Ribosome-binding factor A is a bacterial protein that helps the small ribosomal subunit mature. The site addressed here combines a strand edge with neighboring helices, offering exposed backbone and hydrophobic side chains bordered by charges.

Target sequence: MSLRNERVRKTLMKEISDIILREIKDPNLSGVVSITDVEVSSDNSSARVYFSVFGDENAKKATAKALENNVSKIRHEVGKRIRLRHTPALHFVEDNSLERGAKVTELLNKISRGEI

Starting nanobody: QVQLQESGGGSVQAGGSLRLSCVASGSDIIVILFDWYRQAPGKQRELVAGIYIDGDTNYGDFVKGRFTISRDNAKNTVYLQMDSLKPEDTAVYYCAALILRNLVEVMFYWGHGTQVTVSS

The two are predicted to dock like this:
């Protein structure tokens, strides 16, 4: 992977994460979404955006639909934030490797209560 | 700005050991979960080990007791002790973390990666 593609990959991961968190007001986004990788095509025309959801099976299904339904809005926001010649088309791909949503939720609750 | 910086990669003979480190930096951060991932050429990125802020750990099946993850919460640092290294462990190793910022914002961050090469 070239240095240029690596910078684009890192920037896309950061900005897409922030856009999903702050700009997408879809009630089906019910879990914490983690962007686990981005693979930009060799011609920079498209990017596969790998994501994982910290949540139960219903949250995973709802989140995947919400990302699909909002992909054009997310791409538009990426274009506003990143000064690339062309904003790549985004394809969200679920990464099934992590089943850690319940533990994360438990720890976040403990932190909010001051228990840790 | 939140940053993750790996160190400790390098080359080693089969049967040897390496210790990777990763430091999380940023204002008002709590690292809920540190992960180590690895990616060999032509392969998918795979989880090596994870450690939560309360000390709970998990390991990928291929580790089979050879690697140990630990963390120092005071230094926001995670370690991966890799023993009994094999040529198939050759990969770029990435630090990753689920971080709570300012007690309100939860995001997942990736490091730059550090190369581990295990020679026969």
């Amino acid at each position: 992977m070239s240095l240029r593609n690596e910078r684009v990959r890192k920037t896309l991961m950061k900005e897409i994460s922030d856009i999903i968190l702050r700009e997408i007001k879809d009630p089906n986004l019910s879990g914490v979404v983690s962007i686990t990788d981005v693979e930009v095509s060799s011609d920079n025309s498209s990017a596969r955006v790998y994501f994982s959801v910290f949540g139960d099976e219903n949250a995973k299904k709802a989140t995947a639909k919400a990302l699909e339904n909002n992909v054009s809005k997310i791409r538009h926001e990426v274009g506003k934030r990143i000064r690339l010649r062309h904003t790549p088309a985004l394809h969200f791909v679920e990464d099934n490797s992590l089943e850690r949503g319940a533990k994360v939720t438990e720890l976040l609750n403990k932190i909010s209560r001051g228990e840790i | 700005q939140v940053q993750l910086q790996e160190s400790g990669g390098g080359s080693v003979q089969a049967g040897g050991s390496l210790r990777l480190s990763c430091v999380a930096s940023g204002s008002d951060i709590i690292v809920i979960l540190f992960d180590w991932y690895r990616q060999a050429p032509g392969k998918q990125r795979e989880l090596v080990a994870g450690i939560y802020i309360d000390g709970d750990t998990n390991y990928g099946d291929f580790v089979k007791g050879r690697f140990t993850i630990s963390r120092d919460n005071a230094k926001n640092t995670v370690y991966l002790q890799m023993d009994s290294l094999k040529p198939e462990d050759t990969a770029v190793y990435y630090c990753a973390a689920l971080i709570l910022r300012n007690l309100v914002e939860v995001m997942f961050y990736w490091g730059h990666g550090t190369q581990v090469t295990v020679s026969s």

Numbering runs sequentially along each chain, not by an antibody scheme. All structures and binding effects described here were computed, not measured in a laboratory.

At the start, the nanobody's CDR1 and CDR2 loops lay against the target helix bearing Lys103, Leu107 and Ile111, while CDR3 reached toward target Leu21, Val32 and Phe54. Each variant was built on the best design so far, called the working design.

## Variant 1

I32V shortened a CDR1 residue touching target Leu107 and Leu108. In CDR3, V104R replaced a valine without steady contacts, and E105I removed a glutamate that touched target Leu21 and paired with Arg22. This variant was predicted to bind more avidly than the starting nanobody and became the working design.

The pose shifted. Binder Val32 kept only target Leu107, but Ile105 settled against target Ser17, Ile20, Leu21 and Val33. Binder Arg104 hydrogen-bonded to the backbone of target Ile24 and Val33, and binder Arg101 gained a salt bridge to target Asp18. Covering the hydrophobic patch plausibly outweighed the lost charge pair, though no substitution was tested alone.

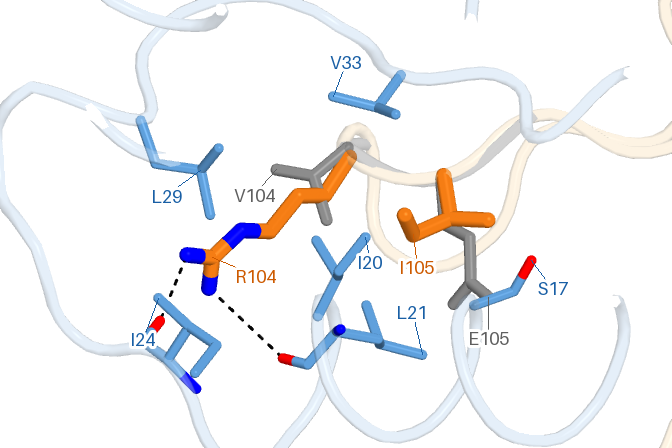
E105I and V104R near target Ile20, Leu21 and Val33, with the old binder overlaid on the new pose (old side chains gray, new orange, target blue). Dashes in these pictures mark polar contacts in a single prediction; the text goes by what most predictions agree on, which may be fewer bonds.

## Variant 2

G50W enlarged a CDR2 glycine that grazed target Arg100. R101S removed the arginine paired with target Asp18, and I105L reshaped the residue on the Leu21 patch. According to the model, the combination likely diminished binding.

Binder Trp50 rested on target Arg100, but Ser101 made no steady contact and Leu105 kept only target Leu21. Hydrogen bonds to the target strand also disappeared, so the added bulk apparently did not repay the CDR3 losses.

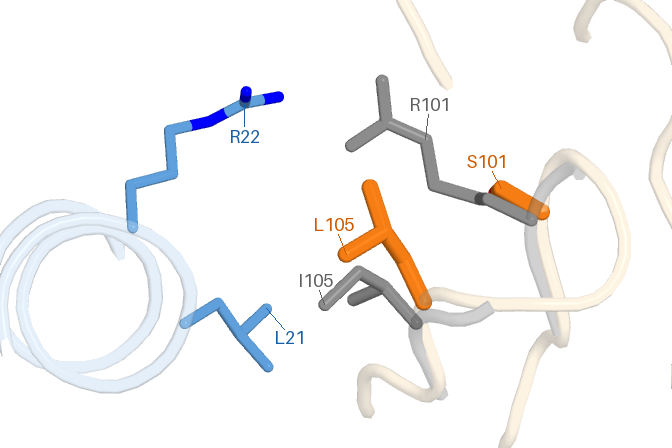
I105L and R101S near target Leu21 and Arg22, with the old binder overlaid on the new pose.

## Variant 3

D56S removed a CDR2 salt bridge to target Lys103, and L98T replaced a CDR3 leucine lying against target Val104. Together they made for a much worse predicted binder.

The model could not place it reliably. Losing either the charge pair or the hydrophobic contact could have been responsible.

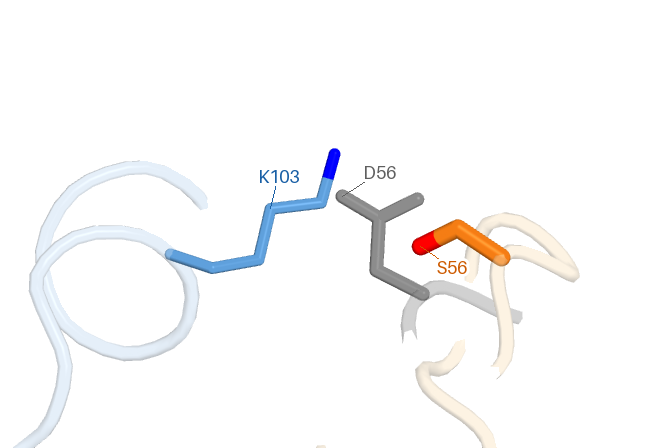
D56S beside target Lys103.

## Variant 4

I53L altered a CDR2 residue touching target Leu107. V106I enlarged a CDR3 valine that contacted target Val32, Ser34, Phe54 and Leu108 and hydrogen-bonded to the strand. Predicted affinity rose sharply, and both substitutions entered the working design.

Binder Leu53 now reached target Ile111 and Ile116, while Ile106 kept all the valine's partners. The leucine may have extended the hydrophobic interface and the extra methylene may have filled the pocket better, but their contributions could not be separated.

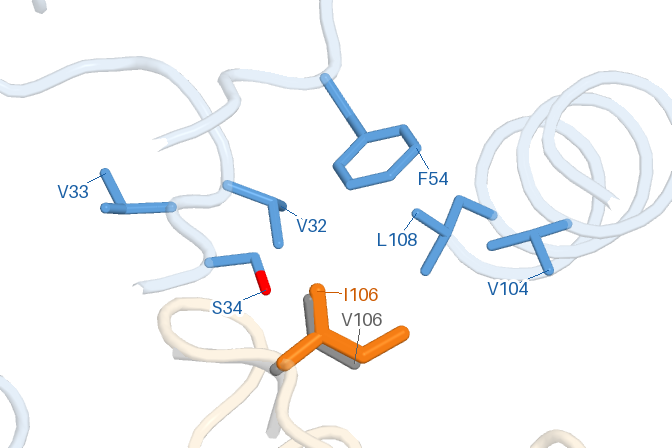
V106I among target Val32, Ser34, Phe54 and Leu108.

## Variant 5

Y52L replaced a CDR2 tyrosine lying on target Lys103 and Leu107. I105L changed the residue on target Ile20, Leu21 and Val33, and I106V restored the smaller pocket residue. With these applied, binding was expected to fall steeply.

Binder Leu52 kept both partners, Leu105 traded target Ile20 for Ser17, and Val106 lost its hydrogen bond to target Ser34. Binder Ile30 and Leu53 both left target Ile111, suggesting a looser hold on that helix.

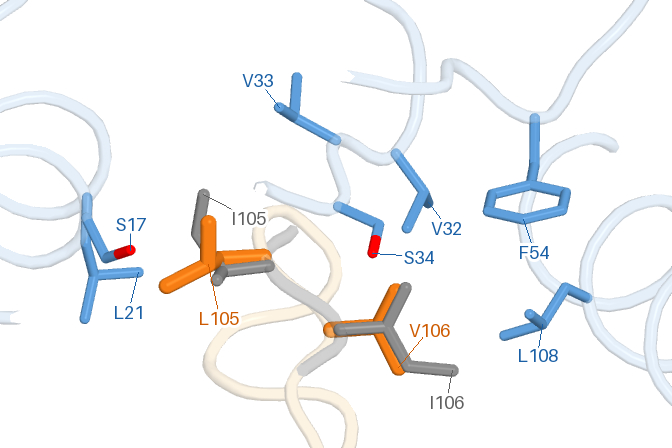
I106V and I105L near target Leu21, Val32 and Phe54.

## Variant 6

V32R put a charge where the binder touched target Leu107. L100T replaced a leucine contacting target Val32, Leu108 and Ile111, and R101S removed the partner of target Asp18. The target was predicted to be engaged far less well than by the working design.

No dependable pose emerged. Making two hydrophobic contacts polar while deleting a salt bridge probably stripped away too much support.

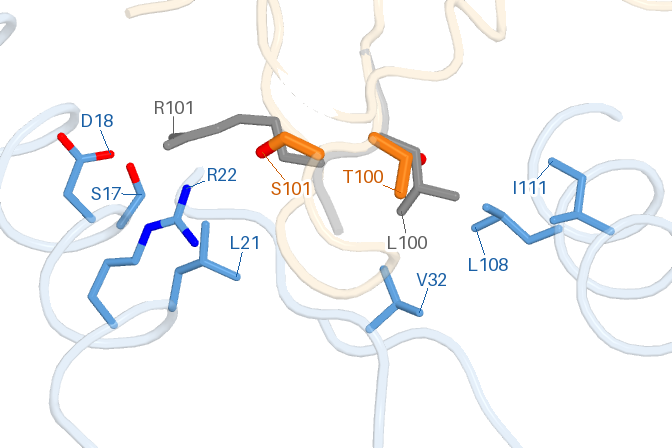
R101S and L100T near target Asp18, Leu108 and Ile111, with the variant overlaid on the earlier pose.

## Variant 7

N102R and R104G replaced two CDR3 residues touching target Leu21, the second also bonded to the target strand. I106A truncated the pocket residue. This variant was likely to bind much less avidly than the working design.

The pose moved, binder Arg102 and Gly104 had no steady contacts, and Ala106 retained only its backbone bond to target Val33. An emptied pocket and a more flexible loop were plausible causes.

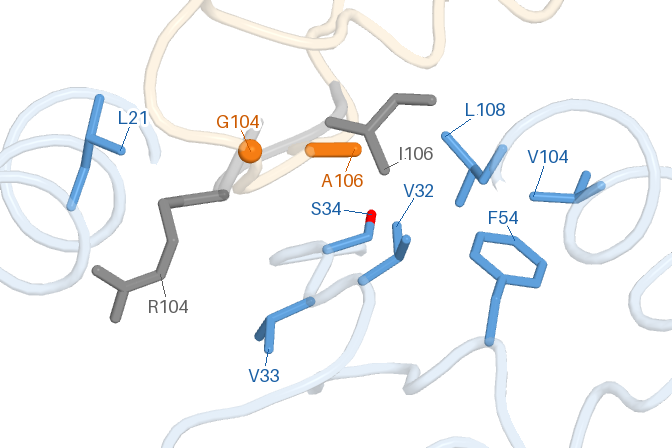
I106A and R104G near target Leu21, Val32 and Phe54.

## Variant 8

L33I changed a CDR1 leucine resting on target Arg100, and Y52I replaced the ring on target Lys103 and Leu107. The model indicated that the pair greatly diminished binding.

Binder Ile33 kept its contact, but Ile52 and Val32 lost target Leu107, and Leu53 lost target Ile111 and Ile116. A branched side chain may have been a poor substitute for the flat ring against this helix.

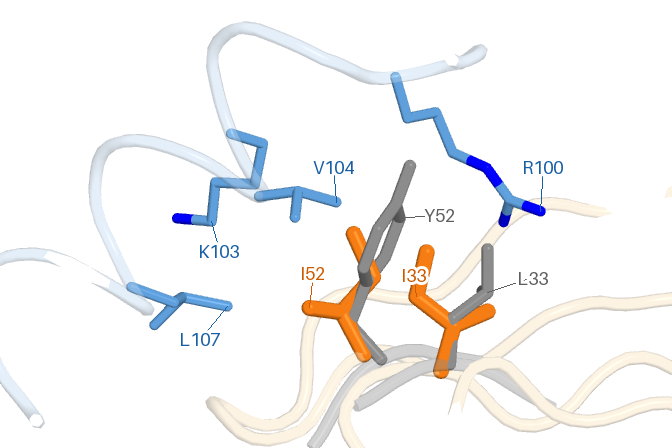
Y52I and L33I near target Arg100, Lys103 and Leu107.

## Variant 9

L33D made the residue on target Arg100 acidic, and L103Y enlarged a CDR3 leucine that only brushed target Val32 and Ile111. The result was a far worse binder in the prediction.

Binder Tyr103 reached target Ile111, but Asp33 formed no steady contact, and binder Asp35 lost its salt bridge to target Arg100. A second acid so close by may have disturbed the existing pair.

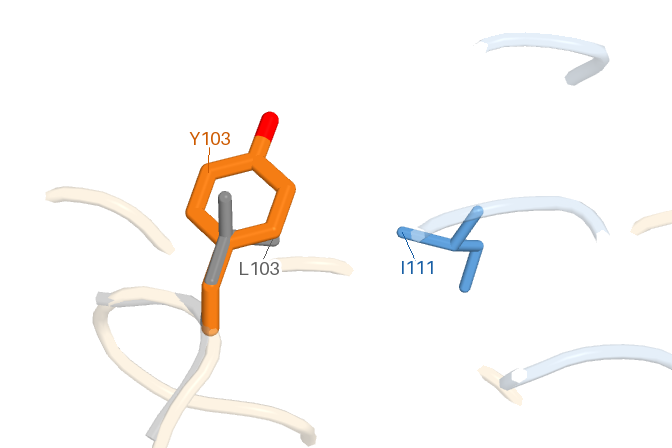
L103Y beside target Ile111.

## Variant 10

V32L enlarged the binder residue on target Leu107, and R104S shortened the arginine lying on target Leu21. Predicted affinity dropped substantially.

Binder Leu32 still touched target Leu107. Ser104 kept the backbone bond to target Val33 but lost Leu21, and binder Leu100 left target Ile111. Arginine's long aliphatic stem may have supplied packing that serine could not, although V32L could also have contributed.

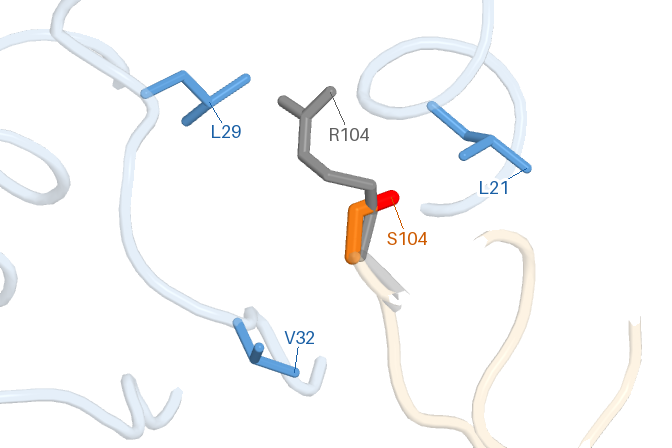
R104S near target Leu21, Leu29 and Val32.

## Variant 11

R104V, I105P and I106V rewrote the CDR3 stretch that covered target Leu21 and paired with the strand. With these changes, computed binding went down markedly.

The pose shifted, leaving binder Val104 without steady contacts, Pro105 grazing target Leu21 and Val106 touching only target Val32. The stretch lost its strand hydrogen bonds, perhaps because proline restricts the backbone shapes that pairing requires.

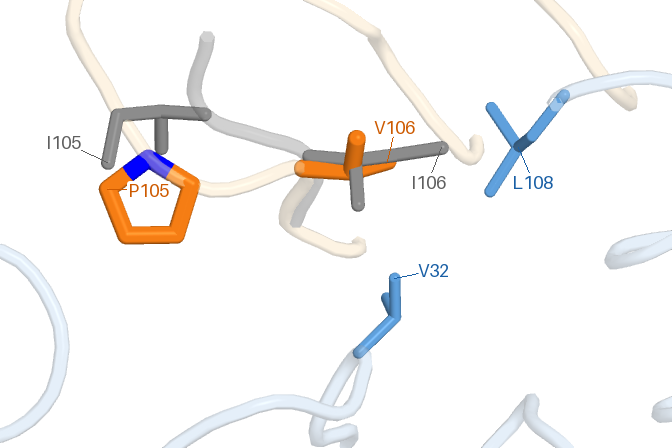
I106V and I105P near target Val32 and Leu108, with the old binder overlaid on the new pose.

## Variant 12

N102F, R104P and I105G replaced three CDR3 residues that all touched target Leu21. In the model, the target was engaged much more weakly than by the working design.

The binder moved again. Its Phe102 and Gly105 found no steady partners, and Pro104 touched target Leu21 without bonding to Val33. Proline cannot donate a backbone hydrogen bond and glycine offers no side chain, so both probably undermined this segment.

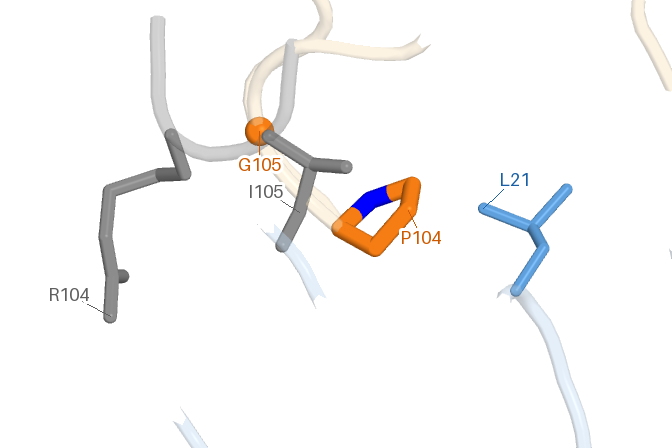
R104P and I105G near target Leu21, with the old binder overlaid on the new pose.

## Variant 13

L33G removed a side chain touching target Arg100, and N102G one touching target Leu21. L103T replaced the leucine that brushed target Val32 and Ile111. This variant was predicted to bind about as well as the working design, which was retained.

The new residues made little or no contact, while binder Arg104 gained a hydrogen bond to the backbone of target Ile24. The three original side chains therefore seemed dispensable, at least in this combination.

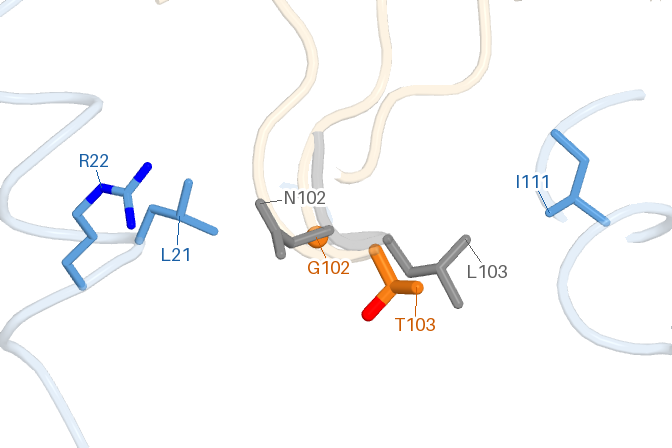
N102G and L103T near target Leu21, Arg22 and Ile111.

## Variant 14

L53F put a ring where the binder met target Ile111 and Ile116, and L98I reshaped the leucine on target Val104. By the model's estimate, the pair severely diminished binding.

The variant had no trustworthy pose. Both positions stayed hydrophobic, suggesting that shape mattered at one or both.

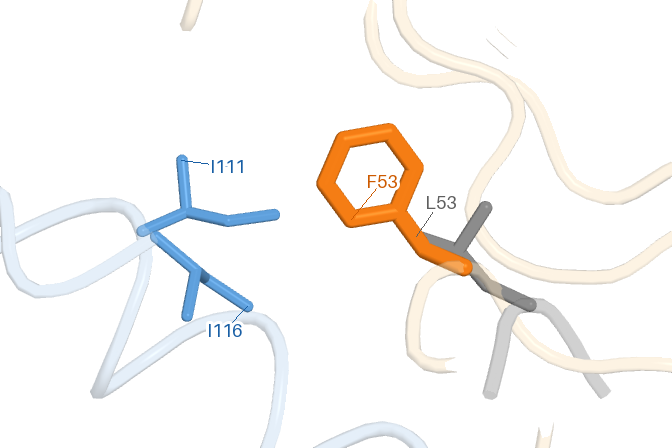
L53F beside target Ile111 and Ile116.

## Variant 15

Y52N replaced the tyrosine on target Lys103 and Leu107. L103I changed a marginal CDR3 contact, and I105L the residue on target Ile20, Leu21 and Val33. These made for an essentially unchanged predicted binder and were not carried forward.

Binder Asn52 kept both partners, Ile103 grazed target Val32, and Leu105 touched only target Ser17. The contacts did not explain why binding held up, but an aromatic ring at position 52 was evidently not essential.

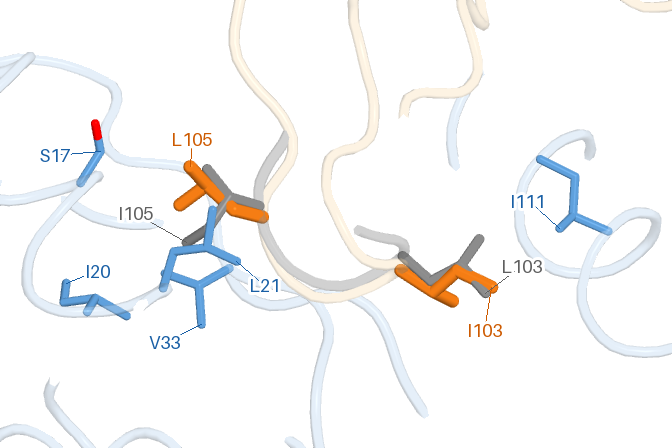
I105L and L103I near target Ser17, Leu21 and Ile111.

## Variant 16

Y52I and D56K changed two CDR2 residues contacting target Lys103, reversing the charge of its salt-bridge partner. I105L again altered the residue on the Leu21 patch. Predicted affinity fell a long way.

Binder Ile52 still touched target Lys103 and Leu107, Leu105 met only target Ser17, and Lys56 made no steady contact. Repulsion between the lysines was a reasonable suspect, though Y52I had also appeared in an earlier large loss.

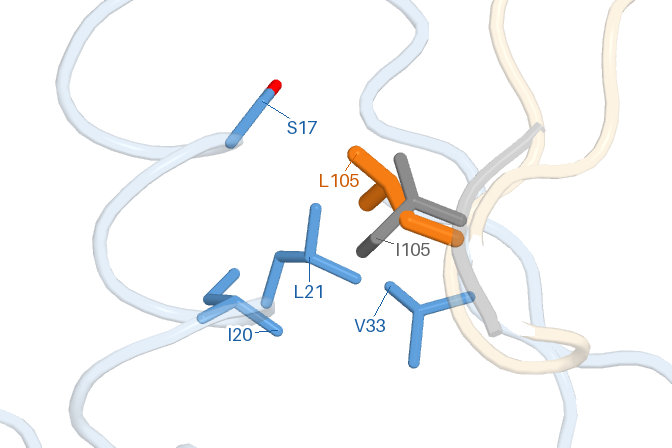
I105L near target Ser17, Ile20, Leu21 and Val33.

## Variant 17

Y52D placed an acid at the contact with target Lys103 and Leu107. L100F enlarged the leucine among target Val32, Leu108 and Ile111. With both applied, binding was expected to go down.

Binder Asp52 formed a salt bridge to target Lys103, and Phe100 kept all three partners, so the contacts did not readily account for the decline. Clustered acids in CDR2 or a cramped ring may have cost more than the new bridge returned.

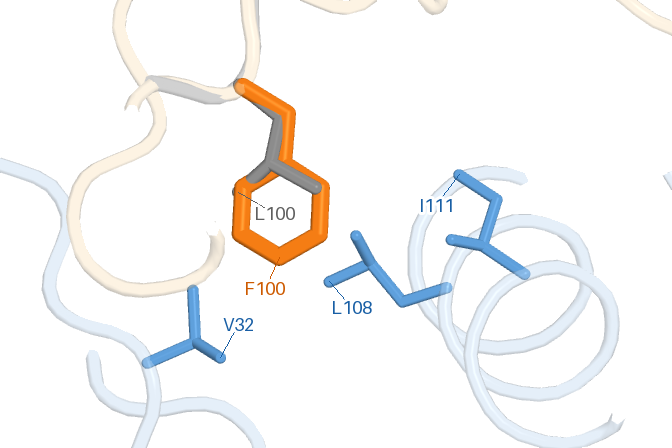
L100F among target Val32, Leu108 and Ile111.

## Variant 18

L33I changed the leucine on target Arg100, and I105L the isoleucine on target Ile20, Leu21 and Val33. The target was predicted to be engaged better than by the working design, and both substitutions were kept.

Binder Ile33 stayed on target Arg100, while Leu105 touched target Ser17 and Leu21. These contacts offered no clear reason for the gain. Both substitutions had appeared in weaker variants, where their companions may have masked a benefit.

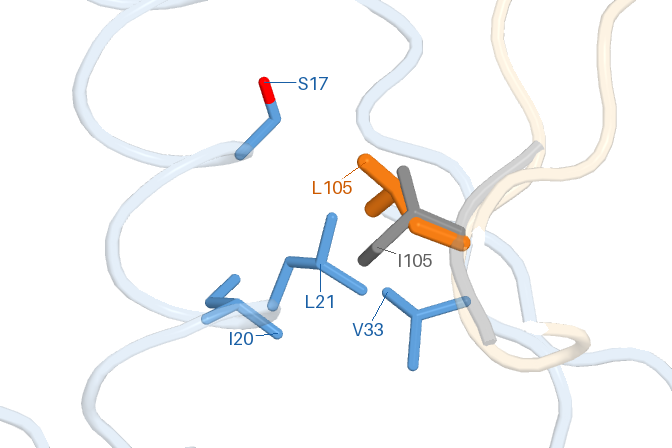
I105L beside target Ser17, Ile20, Leu21 and Val33.

## What the predictions favor

Variant 18 was the best overall, carrying I32V, L33I, I53L, V104R, E105L and V106I. It had a confidently modelled interface and was predicted to bind far better than the starting nanobody.

Final sequence: QVQLQESGGGSVQAGGSLRLSCVASGSDIIVVIFDWYRQAPGKQRELVAGIYLDGDTNYGDFVKGRFTISRDNAKNTVYLQMDSLKPEDTAVYYCAALILRNLRLIMFYWGHGTQVTVSS

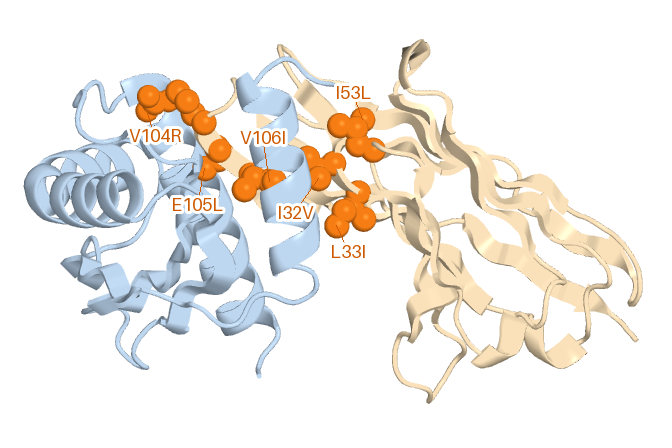
The final complex, with the target pale blue, the binder pale orange and the changed side chains as orange spheres.

The predictions favored a CDR3 whose backbone paired with target Val33 and Ser34. That stretch did best with arginine at binder position 104, leucine or isoleucine at 105 against target Leu21, and isoleucine at 106 among target Val32, Phe54 and Leu108.

Along the target helix, they favored aliphatic side chains: binder Val32 on target Leu107, Leu98 on target Val104, and Leu53 and Leu100 around target Ile111. Salt bridges bordered this core, joining binder Asp35 to target Arg100, Asp54 and Asp56 to target Lys103, and Arg101 to target Asp18. Binder position 52 did best with tyrosine, though asparagine was tolerated, and positions 33, 102 and 103 accepted smaller residues.

Since substitutions always came in groups, the warnings are inferences. The predictions argued against proline or glycine at binder positions 104 and 105, a smaller residue at 106, polar residues or larger rings at the aliphatic contacts, and removing or reversing the charges that complement the target.